The target was a DNA N(6)-methyladenine demethylase from flowering plants (Mesangiospermae), possibly a single domain of it.

Target sequence: MVLLKNYLSFSDQVNILKTCRDLGLGPGGFYQPGYREGASLHLKMMCLGKNWDPEKSAYEDIRSMDSVKPPMIPAEFNQLVEKAIHDSRGLIERNHKTRNAASQLPLMSPDICIVNFYSATGKLGLHQDRDETPESLKKGLPVVSFSIGNTAEFLYSDERDPENADKVLLESGDVLIFGGKSRHIFHGVKAILPDTTPHALLEETNFRPGRLNLTFRQY

Starting nanobody, numbered sequentially along the chain: QVQLVESGGGSVQAGGSLRLSCAASGVTLSGNTVGWFRQAPGKQREFVAAILSSGGSTYYADSVKGRFTITRDNAKNTMYLQMDSLKPEDTAVYYCNAQAEVDGILYRNYWGQGTQVTVSS

Structure prediction before any mutation:
């Protein structure tokens, strides 16, 4: 697992926030997802590229709930993801002092972006990201996570055990990458720390208090 | 090798004060996200306080606002948690936490071993 602190520039964070707000208000935009037995997740979600249906745990080209095609992933988002992976591979090689450290983090061209918005009470239980193709999973193609807005208490573990999960604070502009050996970690969001969004970002965007998270994958 | 070592825990009566210390070696705390978490018996580890890397802003859990103060002494490479007006509900093992640079923009998350705080009524 690779943590890149304050990797997204201020202008990138502004652009991502404004773009996701505009897309979120339109067709294929944010909704509150449900799961079995009528319970709801404590967040709002939309997908760019392929749609992920949390009730079916499956990808689709058209949203079954409203028959709307998800918006395309903006090209500049894909460019940031590919750059973050490239930079991470170089850092891994320097830190592990091995020729093959970068090969442990495969390249990835995203065709899925799951966008989650967490309010002050937002959370997401421990889960694995395992609905992609068997080949993508076997290769350990990375998941790249952008954090924007309020700081999150992020959980991760090799096991589905929230009491013993490790914790990390993810701040606005942070990028988290898990791939290769770490591709299948259990992870979740325990809590959002209120009033932690940088003031300049709030002033520039007038965004509602909360956390915006973008997770990029290749099917 | 990175180490975070907590000290200053102990027993105190309700309304009393304690000051926890977290000494770091093998990593610099200055400019990094650092914080305190606590775990009471039978509960999950919970957030207490942090100094964020961006601008050095401090944040507190609602349960400790106005009573606890997090500080960092960059010269000693040590973080502190001043705990005033202690309540029995503050009884827990307290852990220091740091995100520290390994190489440029690459960071790792580190934990101390914990120090016990017991507040009697």
């Amino acid at each position: 697992m690779v943590l890149l602190k304050n990797y997204l520039s201020f202008s990138d964070q502004v652009n991502i926030l404004k773009t996701c707000r505009d897309l979120g208000l339109g067709p294929g935009g944010f909704y509150q997802p449900g799961y079995r037995e009528g319970a709801s997740l404590h967040l709002k979600m939309m997908c760019l590229g392929k749609n992920w249906d949390p009730e079916k745990s499956a990808y689709e080209d058209i949203r079954s709930m409203d028959s709307v095609k998800p918006p395309m992933i903006p090209a500049e988002f894909n460019q940031l993801v590919e750059k973050a992976i490239h930079d991470s591979r170089g850092l891994i090689e320097r830190n592990h002092k091995t020729r093959n450290a970068a090969s442990q983090l495969p390249l990835m061209s995203p065709d899925i972006c799951i966008v989650n918005f967490y309010s002050a009470t937002g959370k997401l239980g421990l889960h694995q990201d395992r609905d992609e193709t068997p080949e993508s999973l076997k290769k350990g193609l990375p998941v790249v996570s952008f954090s924007i807005g309020n700081t999150a208490e992020f959980l991760y573990s090799d096991e589905r055990d929230p009491e013993n999960a490790d914790k990390v604070l993810l701040e606005s502009g942070d990028v988290l990458i898990f791939g290769g050996k770490s591709r299948h970690i259990f992870h979740g969001v325990k809590a959002i720390l209120p009033d932690t969004t940088p003031h300049a970002l709030l002033e520039e965007t007038n965004f509602r208090p909360g956390r915006l998270n973008l997770t990029f994958r290749q099917y | 090798q990175v180490q975070l070592v907590e000290s200053g825990g102990g027993s105190v009566q309700a309304g009393g004060s304690l000051r926890l210390s977290c000494a770091a070696s093998g990593v610099t705390l200055s400019g990094n996200t650092v914080g305190w978490f606590r775990q009471a018996p039978g509960k999950q580890r919970e957030f207490v306080a942090a100094i964020l890397s961006s601008g050095g802003s401090t944040y507190y859990a609602d349960s400790v606002k106005g009573r606890f103060t997090i500080t960092r002494d960059n010269a000693k490479n040590t973080m502190y948690l001043q705990m005033d007006s202690l309540k029995p509900e503050d009884t827990a093992v307290y852990y220091c936490n740091a995100q520290a640079e390994v190489d440029g923009i690459l960071y790792r998350n580190y934990w101390g071993q914990g120090t016990q705080v017991t507040v009697s009524s």

All structures and binding changes here were computed by a prediction model, not measured in the lab.

## Design 1: Y59T

The binder's Tyr59, in CDR2, rested against target Thr196. The Y59T variant's predicted grip on the target was far looser than that of the starting design, the first incumbent. No reliable complex emerged. Threonine may have been too short to replace the ring's contact with this target loop.

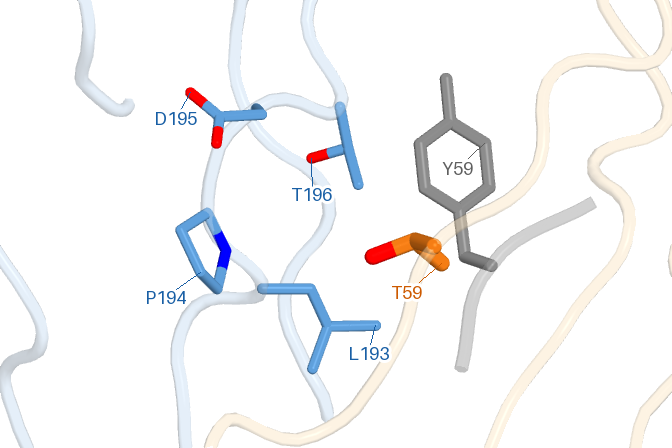
Y59T near target Leu193, Pro194 and Thr196, with the old side chain gray, the new one orange and target residues blue. Throughout, dashed lines are the polar contacts of just the one model drawn; only those that persist from model to model count as bonds in the text.

## Design 2: D103K

Asp103, in the binder's CDR3, lay against target Leu91 and Asn95, hydrogen-bonded to Asn95 and formed a salt bridge with Arg94. With D103K, predicted affinity stayed about flat, and the incumbent remained. Lysine kept only the packing on Asn95, while binder Gln99 shifted its packing from target Lys5 to Leu169. Tolerance of a charge reversal suggested that the salt bridge contributed little.

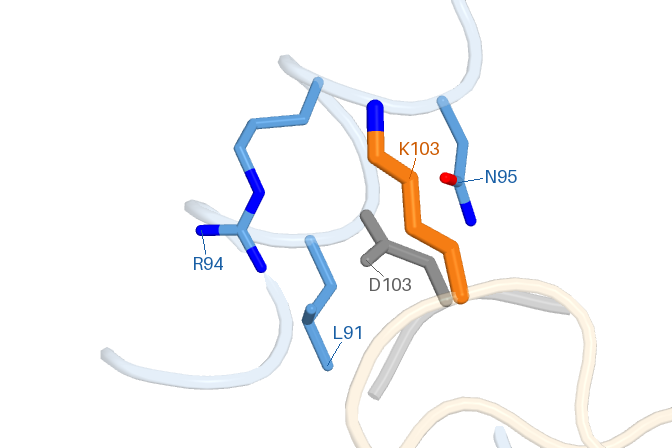
D103K beside target Leu91, Arg94 and Asn95.

## Design 3: S53P

The binder's Ser53, in CDR2, only grazed target Lys5 and Glu171. Predicted binding was greatly diminished by S53P, and the model could not place the binder with confidence. Proline restricts the backbone and has no amide hydrogen to donate, either of which could have disturbed the loop beside Glu171.

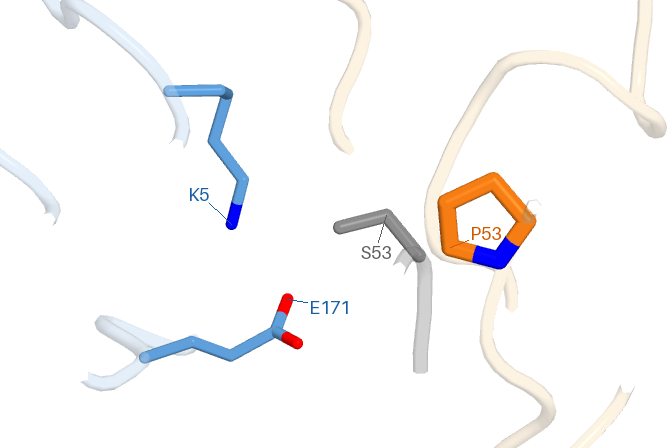
S53P, overlaid on the earlier pose, near target Lys5 and Glu171.

## Design 4: Q99L

The binder's Gln99, in CDR3, hydrogen-bonded to target Lys5 and the backbone of Leu169, and packed against Lys5 and Val168. The sequence containing Q99L was predicted to bind far more loosely, with no dependable pose. Leucine's side chain cannot form hydrogen bonds, so the change probably removed a polar link between two segments of the target.

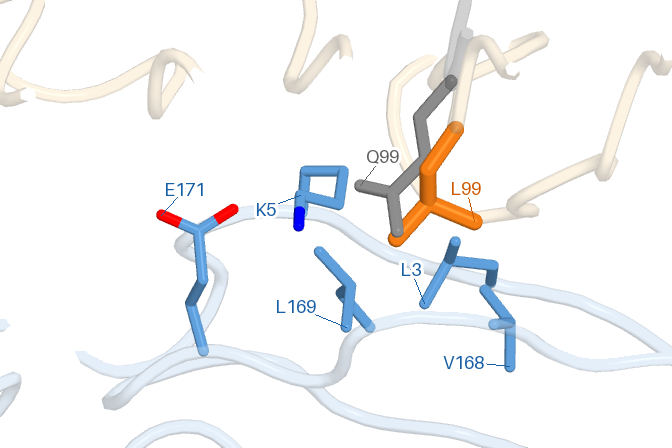
Q99L, overlaid on the earlier pose, among target Lys5, Val168 and Leu169.

## Design 5: N109Y

Asn109, in the binder's CDR3, hydrogen-bonded to the backbone of target Lys167 and leaned on Val168. Computed binding strength for the N109Y variant seemed far lower than for the incumbent, and its placement was uncertain. A small amide suits an exposed strand backbone, whereas tyrosine probably lost that bond and crowded the strand.

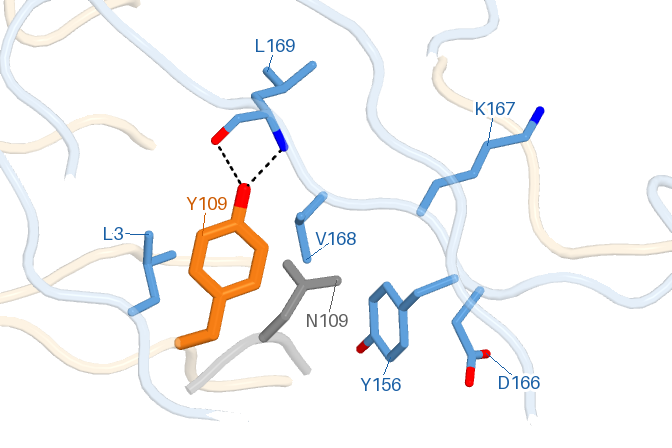
N109Y beside target Asp166, Lys167 and Val168.

## Design 6: S53W

S53W put tryptophan in place of the CDR2 serine that brushed target Lys5 and Glu171. The variant's modelled grip was much looser than before, and no trustworthy complex formed. A broad, rigid ring may have been hard to fit among these charged residues.

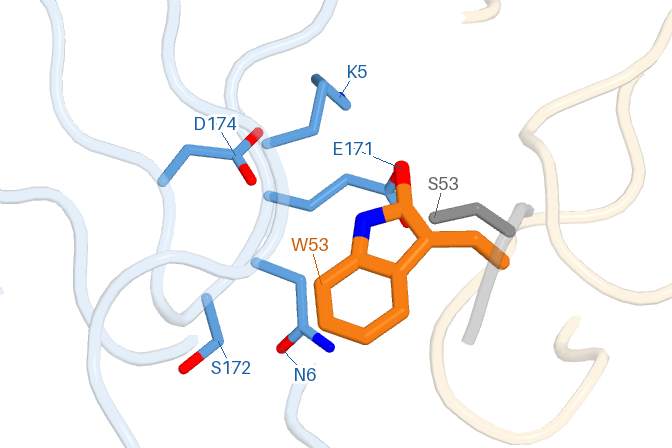
S53W near target Lys5, Asn6, Glu171 and Asp174.

## Design 7: Y107E

The binder's Tyr107, in CDR3, paired backbone to backbone with target Leu3 and lay across Leu3 and Lys5. With Y107E, predicted affinity went sharply down, leaving no credible pose. Glutamate might in principle attract Lys5, but it lacks the flat surface that probably covered the leucine and the lysine's hydrocarbon stem.

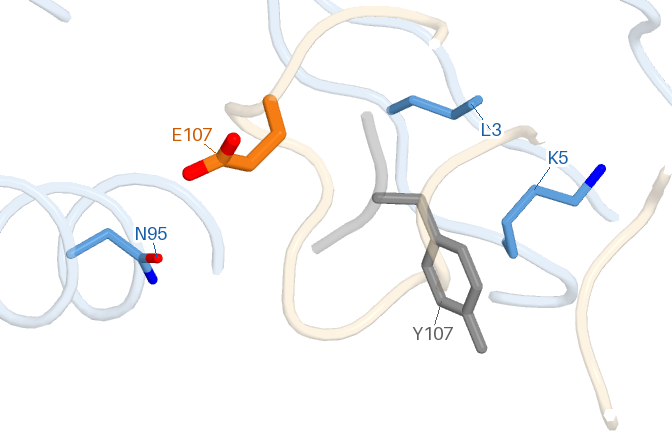
Y107E, overlaid on the earlier pose, near target Leu3 and Lys5.

## Design 8: L52T and D103T

The binder's Leu52, in CDR2, packed against target Glu171, while its Asp103 engaged target Leu91, Arg94 and Asn95. Modelled binding was greatly diminished by L52T and D103T together, and the binder found no convincing position. The earlier tolerance of lysine at 103 cast suspicion on the shorter side chain at 52, but neither threonine was tested alone.

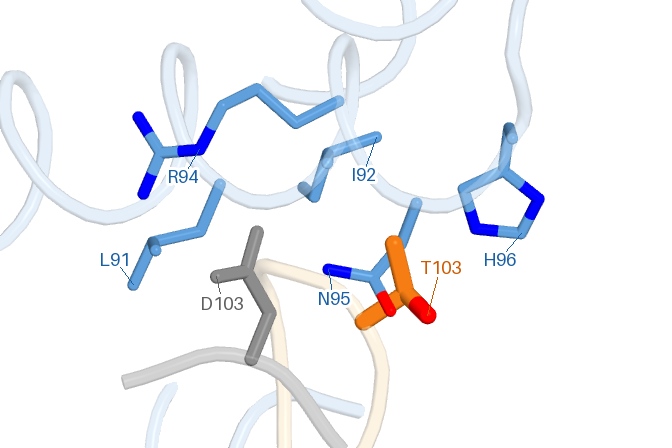
D103T, overlaid on the earlier pose, near target Leu91, Arg94 and Asn95.

## Design 9: S53Y and V102N

Both binder residues made only glancing contacts, Ser53 with target Lys5 and Glu171, and Val102, in CDR3, with target Asn95. The sequence containing S53Y and V102N was predicted to bind much more loosely and gave no reliable complex. This echoed the result with tryptophan at 53, although V102N could also have contributed.

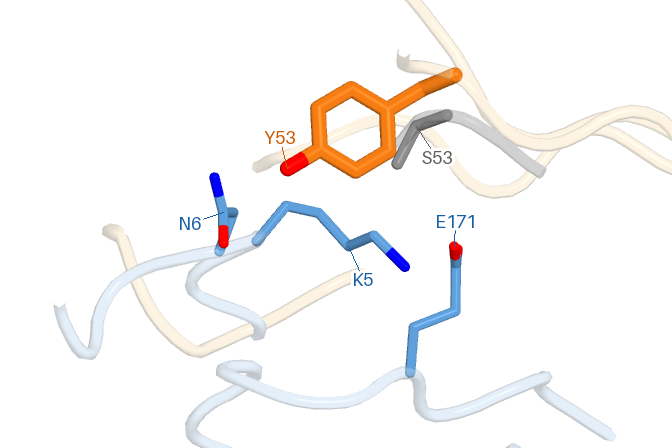
S53Y, overlaid on the earlier pose, near target Lys5, Asn6 and Glu171.

## Design 10: D103G and I105L

In the binder's CDR3, Asp103 contacted target Leu91, Arg94 and Asn95, while Ile105 packed against target Leu4, Tyr7 and Leu91 and shared a backbone hydrogen bond with Lys5. Predicted binding strength with D103G and I105L seemed higher than for the incumbent, and both changes were carried forward.

Gly103 hydrogen-bonded to Asn95 through its backbone, Leu105 only skimmed its neighbors, and binder Thr33 gained packing on target Glu171. These sparser CDR3 contacts did not explain the gain. Glycine may have let the loop relax, but neither change was isolated.

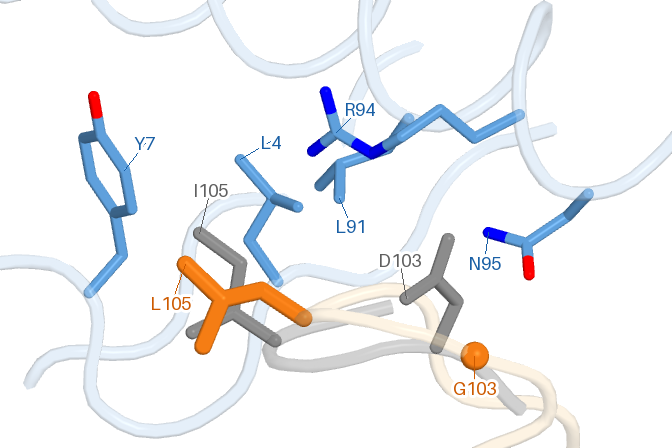
D103G and I105L near target Leu4, Tyr7, Leu91, Arg94 and Asn95.

## Design 11: Y59I and L105V

In the new incumbent, binder Tyr59 lay along target Leu193, Pro194 and Thr196, and binder Leu105 lightly touched Leu3, Leu4, Lys5, Tyr7 and Leu91. With Y59I and L105V, the predicted grip was looser than before, so neither was kept.

Ile59 retained Leu193 and Thr196 but missed Pro194, and Val105 packed on Leu91. Binder Gln99 lost its contacts with target Lys5 while gaining Leu169, and binder Thr33 lost its packing on target Glu171. Rings stack well on proline, so removing tyrosine was a plausible cost, though either change could have been responsible.

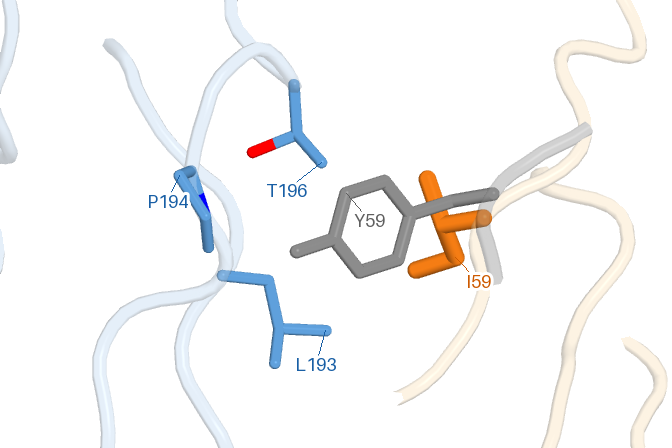
Y59I beside target Leu193, Pro194 and Thr196.

## Design 12: S53R

The incumbent's Ser53 hydrogen-bonded to target Glu171 through both backbone and side chain. With S53R, predicted affinity went up, and this design became the incumbent. Arg53 kept the backbone bond and packed against target Lys5. Unlike the aromatic rings tried here, arginine is flexible and positively charged, which probably suited a polar surface with acidic residues nearby.

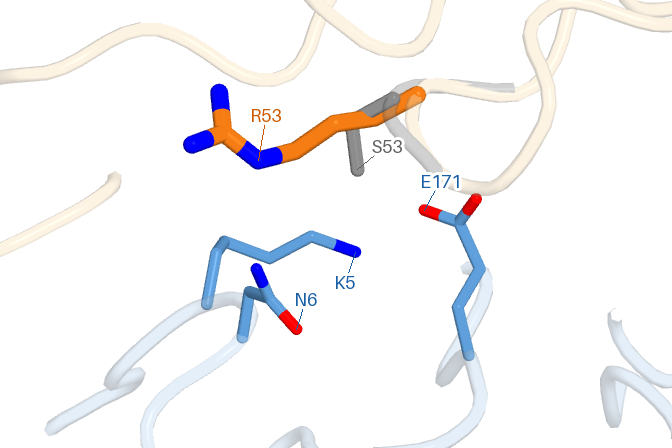
S53R near target Lys5, Asn6 and Glu171.

## Design 13: S54F and Y107N

The binder's Ser54, in CDR2, hydrogen-bonded to target Glu171 through backbone and side chain, while its Tyr107 paired with target Leu3 and covered Leu3 and Lys5. Predicted binding was severely diminished by S54F and Y107N, with no dependable pose. One change removed a hydroxyl suited to glutamate and the other removed a packing ring, so either could have sufficed.

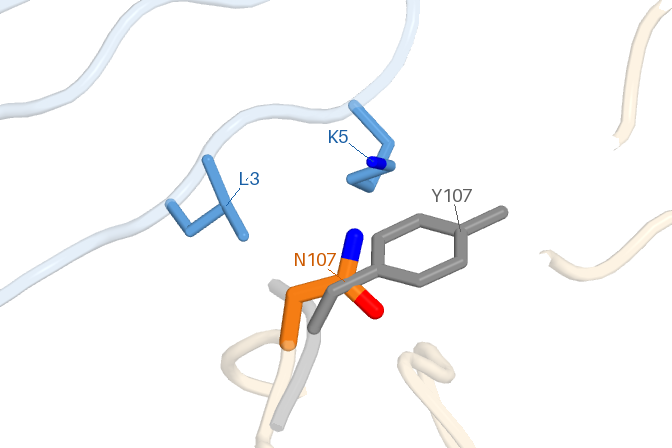
Y107N beside target Leu3 and Lys5.

## Design 14: L105F

By now the binder's Leu105 packed only against target Tyr7. The sequence containing L105F was predicted to bind far more tightly and became the incumbent.

Phe105 packed against target Leu4, Asn6 and Tyr7 and restored the backbone hydrogen bond with Lys5 that the original isoleucine had made. Elsewhere, binder Gln44 gained contact with target Pro162, and binder Leu106 lost target Val2. The broad ring probably filled this partly hydrophobic patch better than leucine and steadied CDR3 against the target's backbone.

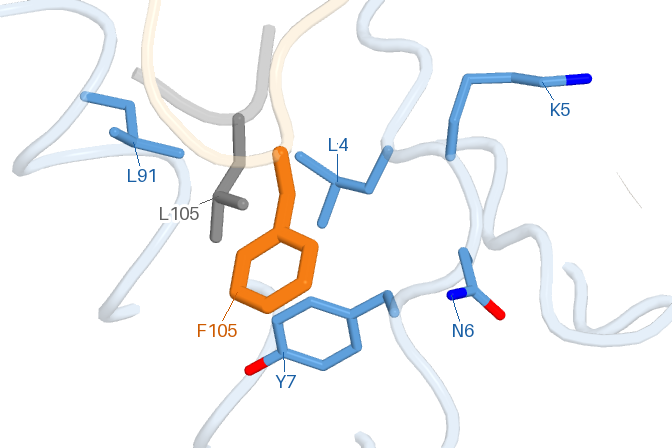
L105F among target Leu4, Lys5, Asn6, Tyr7 and Leu91.

## Design 15: R53S

In this incumbent, binder Arg53 formed a salt bridge with target Asp174, packed on Asn6 and hydrogen-bonded through its backbone to Glu171, while lying near the like charge of Lys5. Computed binding strength for the R53S variant seemed far lower, so arginine stayed. Serine bonded to Glu171 through both backbone and side chain but did not reach Asn6 or Asp174. Those contacts apparently outweighed any repulsion from Lys5.

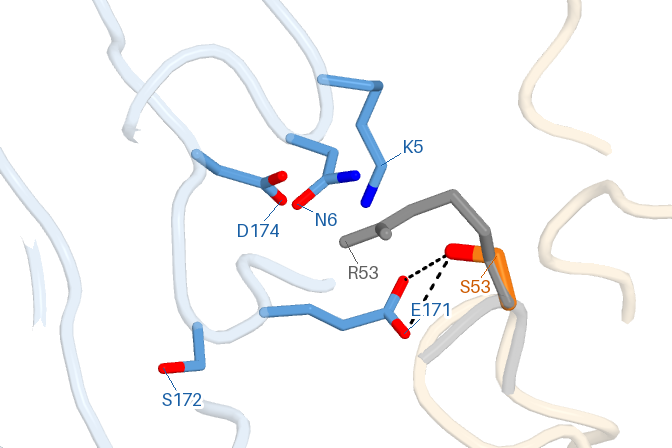
R53S near target Lys5, Asn6, Glu171 and Asp174.

## Design 16: Y107G

The binder's Tyr107 still shared a backbone hydrogen bond with target Leu3 and packed across Leu3 and Lys5. The Y107G variant's predicted grip was far looser than the incumbent's.

Glycine kept the backbone bond but lost the packing. Binder Ser54 and Gln99 also lost hydrogen bonds to target Glu171 and Lys5, respectively. New contacts, including a salt bridge from binder Arg53 to Glu171, did not compensate. As with the other replacements at 107, the missing ring was a likely cause, and glycine may also have slackened the strand.

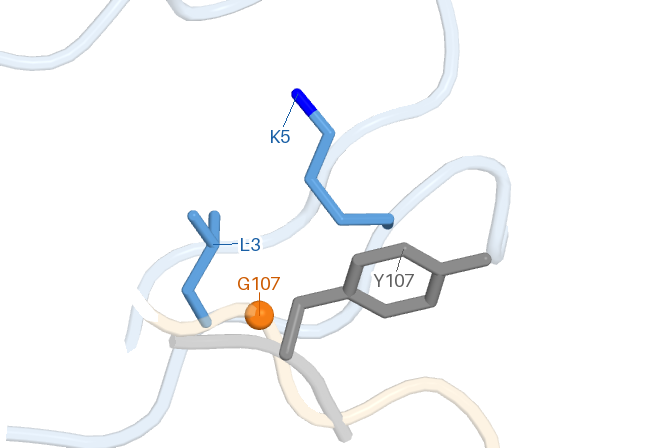
Y107G beside target Leu3 and Lys5.

## Design 17: A50Y

The binder's Ala50, in CDR2, was just within reach of target Leu169. With A50Y, predicted affinity fell steeply, and the complex could not be modelled reliably. The slight contact may have marked a gap far too narrow for tyrosine.

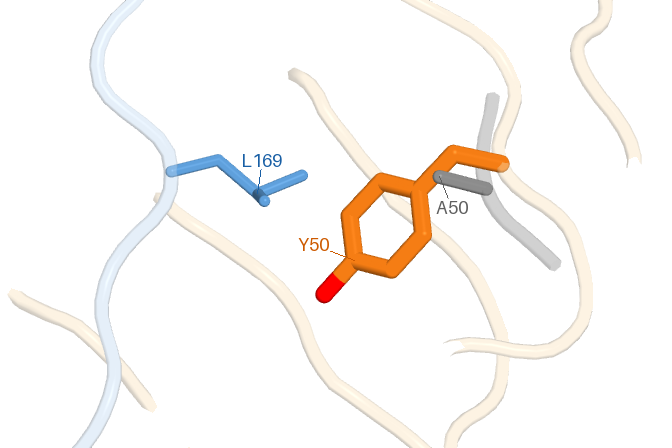
A50Y beside target Leu169.

## Design 18: R53N

R53N replaced the binder arginine that contacted target Asn6, Glu171 and Asp174 and sat close to Lys5. Predicted binding was greatly diminished by the change, and the incumbent stood. Asn53 kept only the backbone hydrogen bond to Glu171. Like serine, it probably lacked the length and charge needed to engage Asp174.

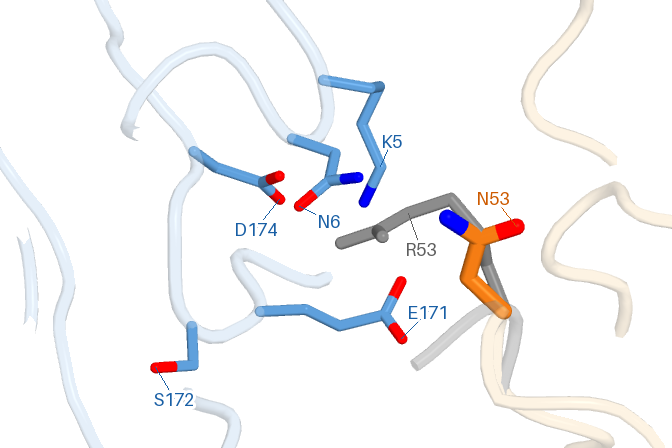
R53N near target Lys5, Asn6, Glu171 and Asp174.

## What the predictions favored

Design 14 was the best overall, with a confidently modelled interface and far stronger predicted binding than the start. It differed from the starting nanobody by S53R, D103G and I105F.

Final sequence: QVQLVESGGGSVQAGGSLRLSCAASGVTLSGNTVGWFRQAPGKQREFVAAILRSGGSTYYADSVKGRFTITRDNAKNTMYLQMDSLKPEDTAVYYCNAQAEVGGFLYRNYWGQGTQVTVSS

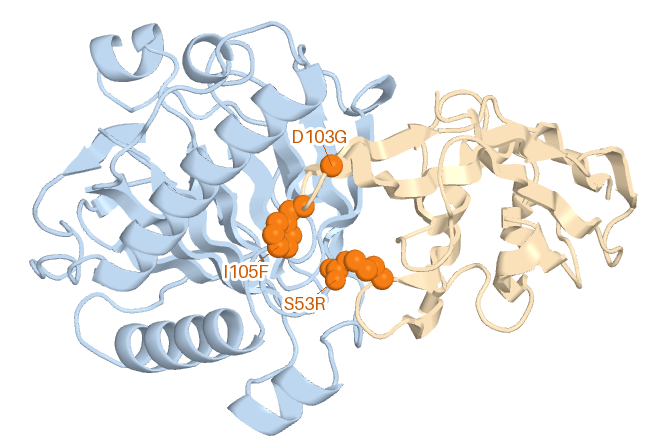
The final complex, with the target pale blue, the binder pale orange and side chains that differ from the start as orange spheres.

The predictions favored a CDR3 that paired its backbone with target Leu3 and Lys5 and covered that segment with aromatic rings, Phe105 and Tyr107. They also favored the amides of binder Gln99 and Asn109, which bonded to the target backbone at Leu169 and Lys167. Binder position 103 did not need its acid.

In CDR2, the preference was for a long, flexible cation at 53 to reach target Asp174, a small residue at 50, and probably the Tyr59 ring against target Leu193, Pro194 and Thr196. Binder Thr33, Leu52 and Ser54 surrounded target Glu171, while framework residues Phe37, Gln44, Arg45, Phe47 and Trp111 extended the interface, though none of these was changed on its own.

The predictions argued against proline, aromatic rings or short polar residues at binder position 53, tyrosine at 50 or 109, a hydrophobic replacement for Gln99, and removing the rings at 59 and 107.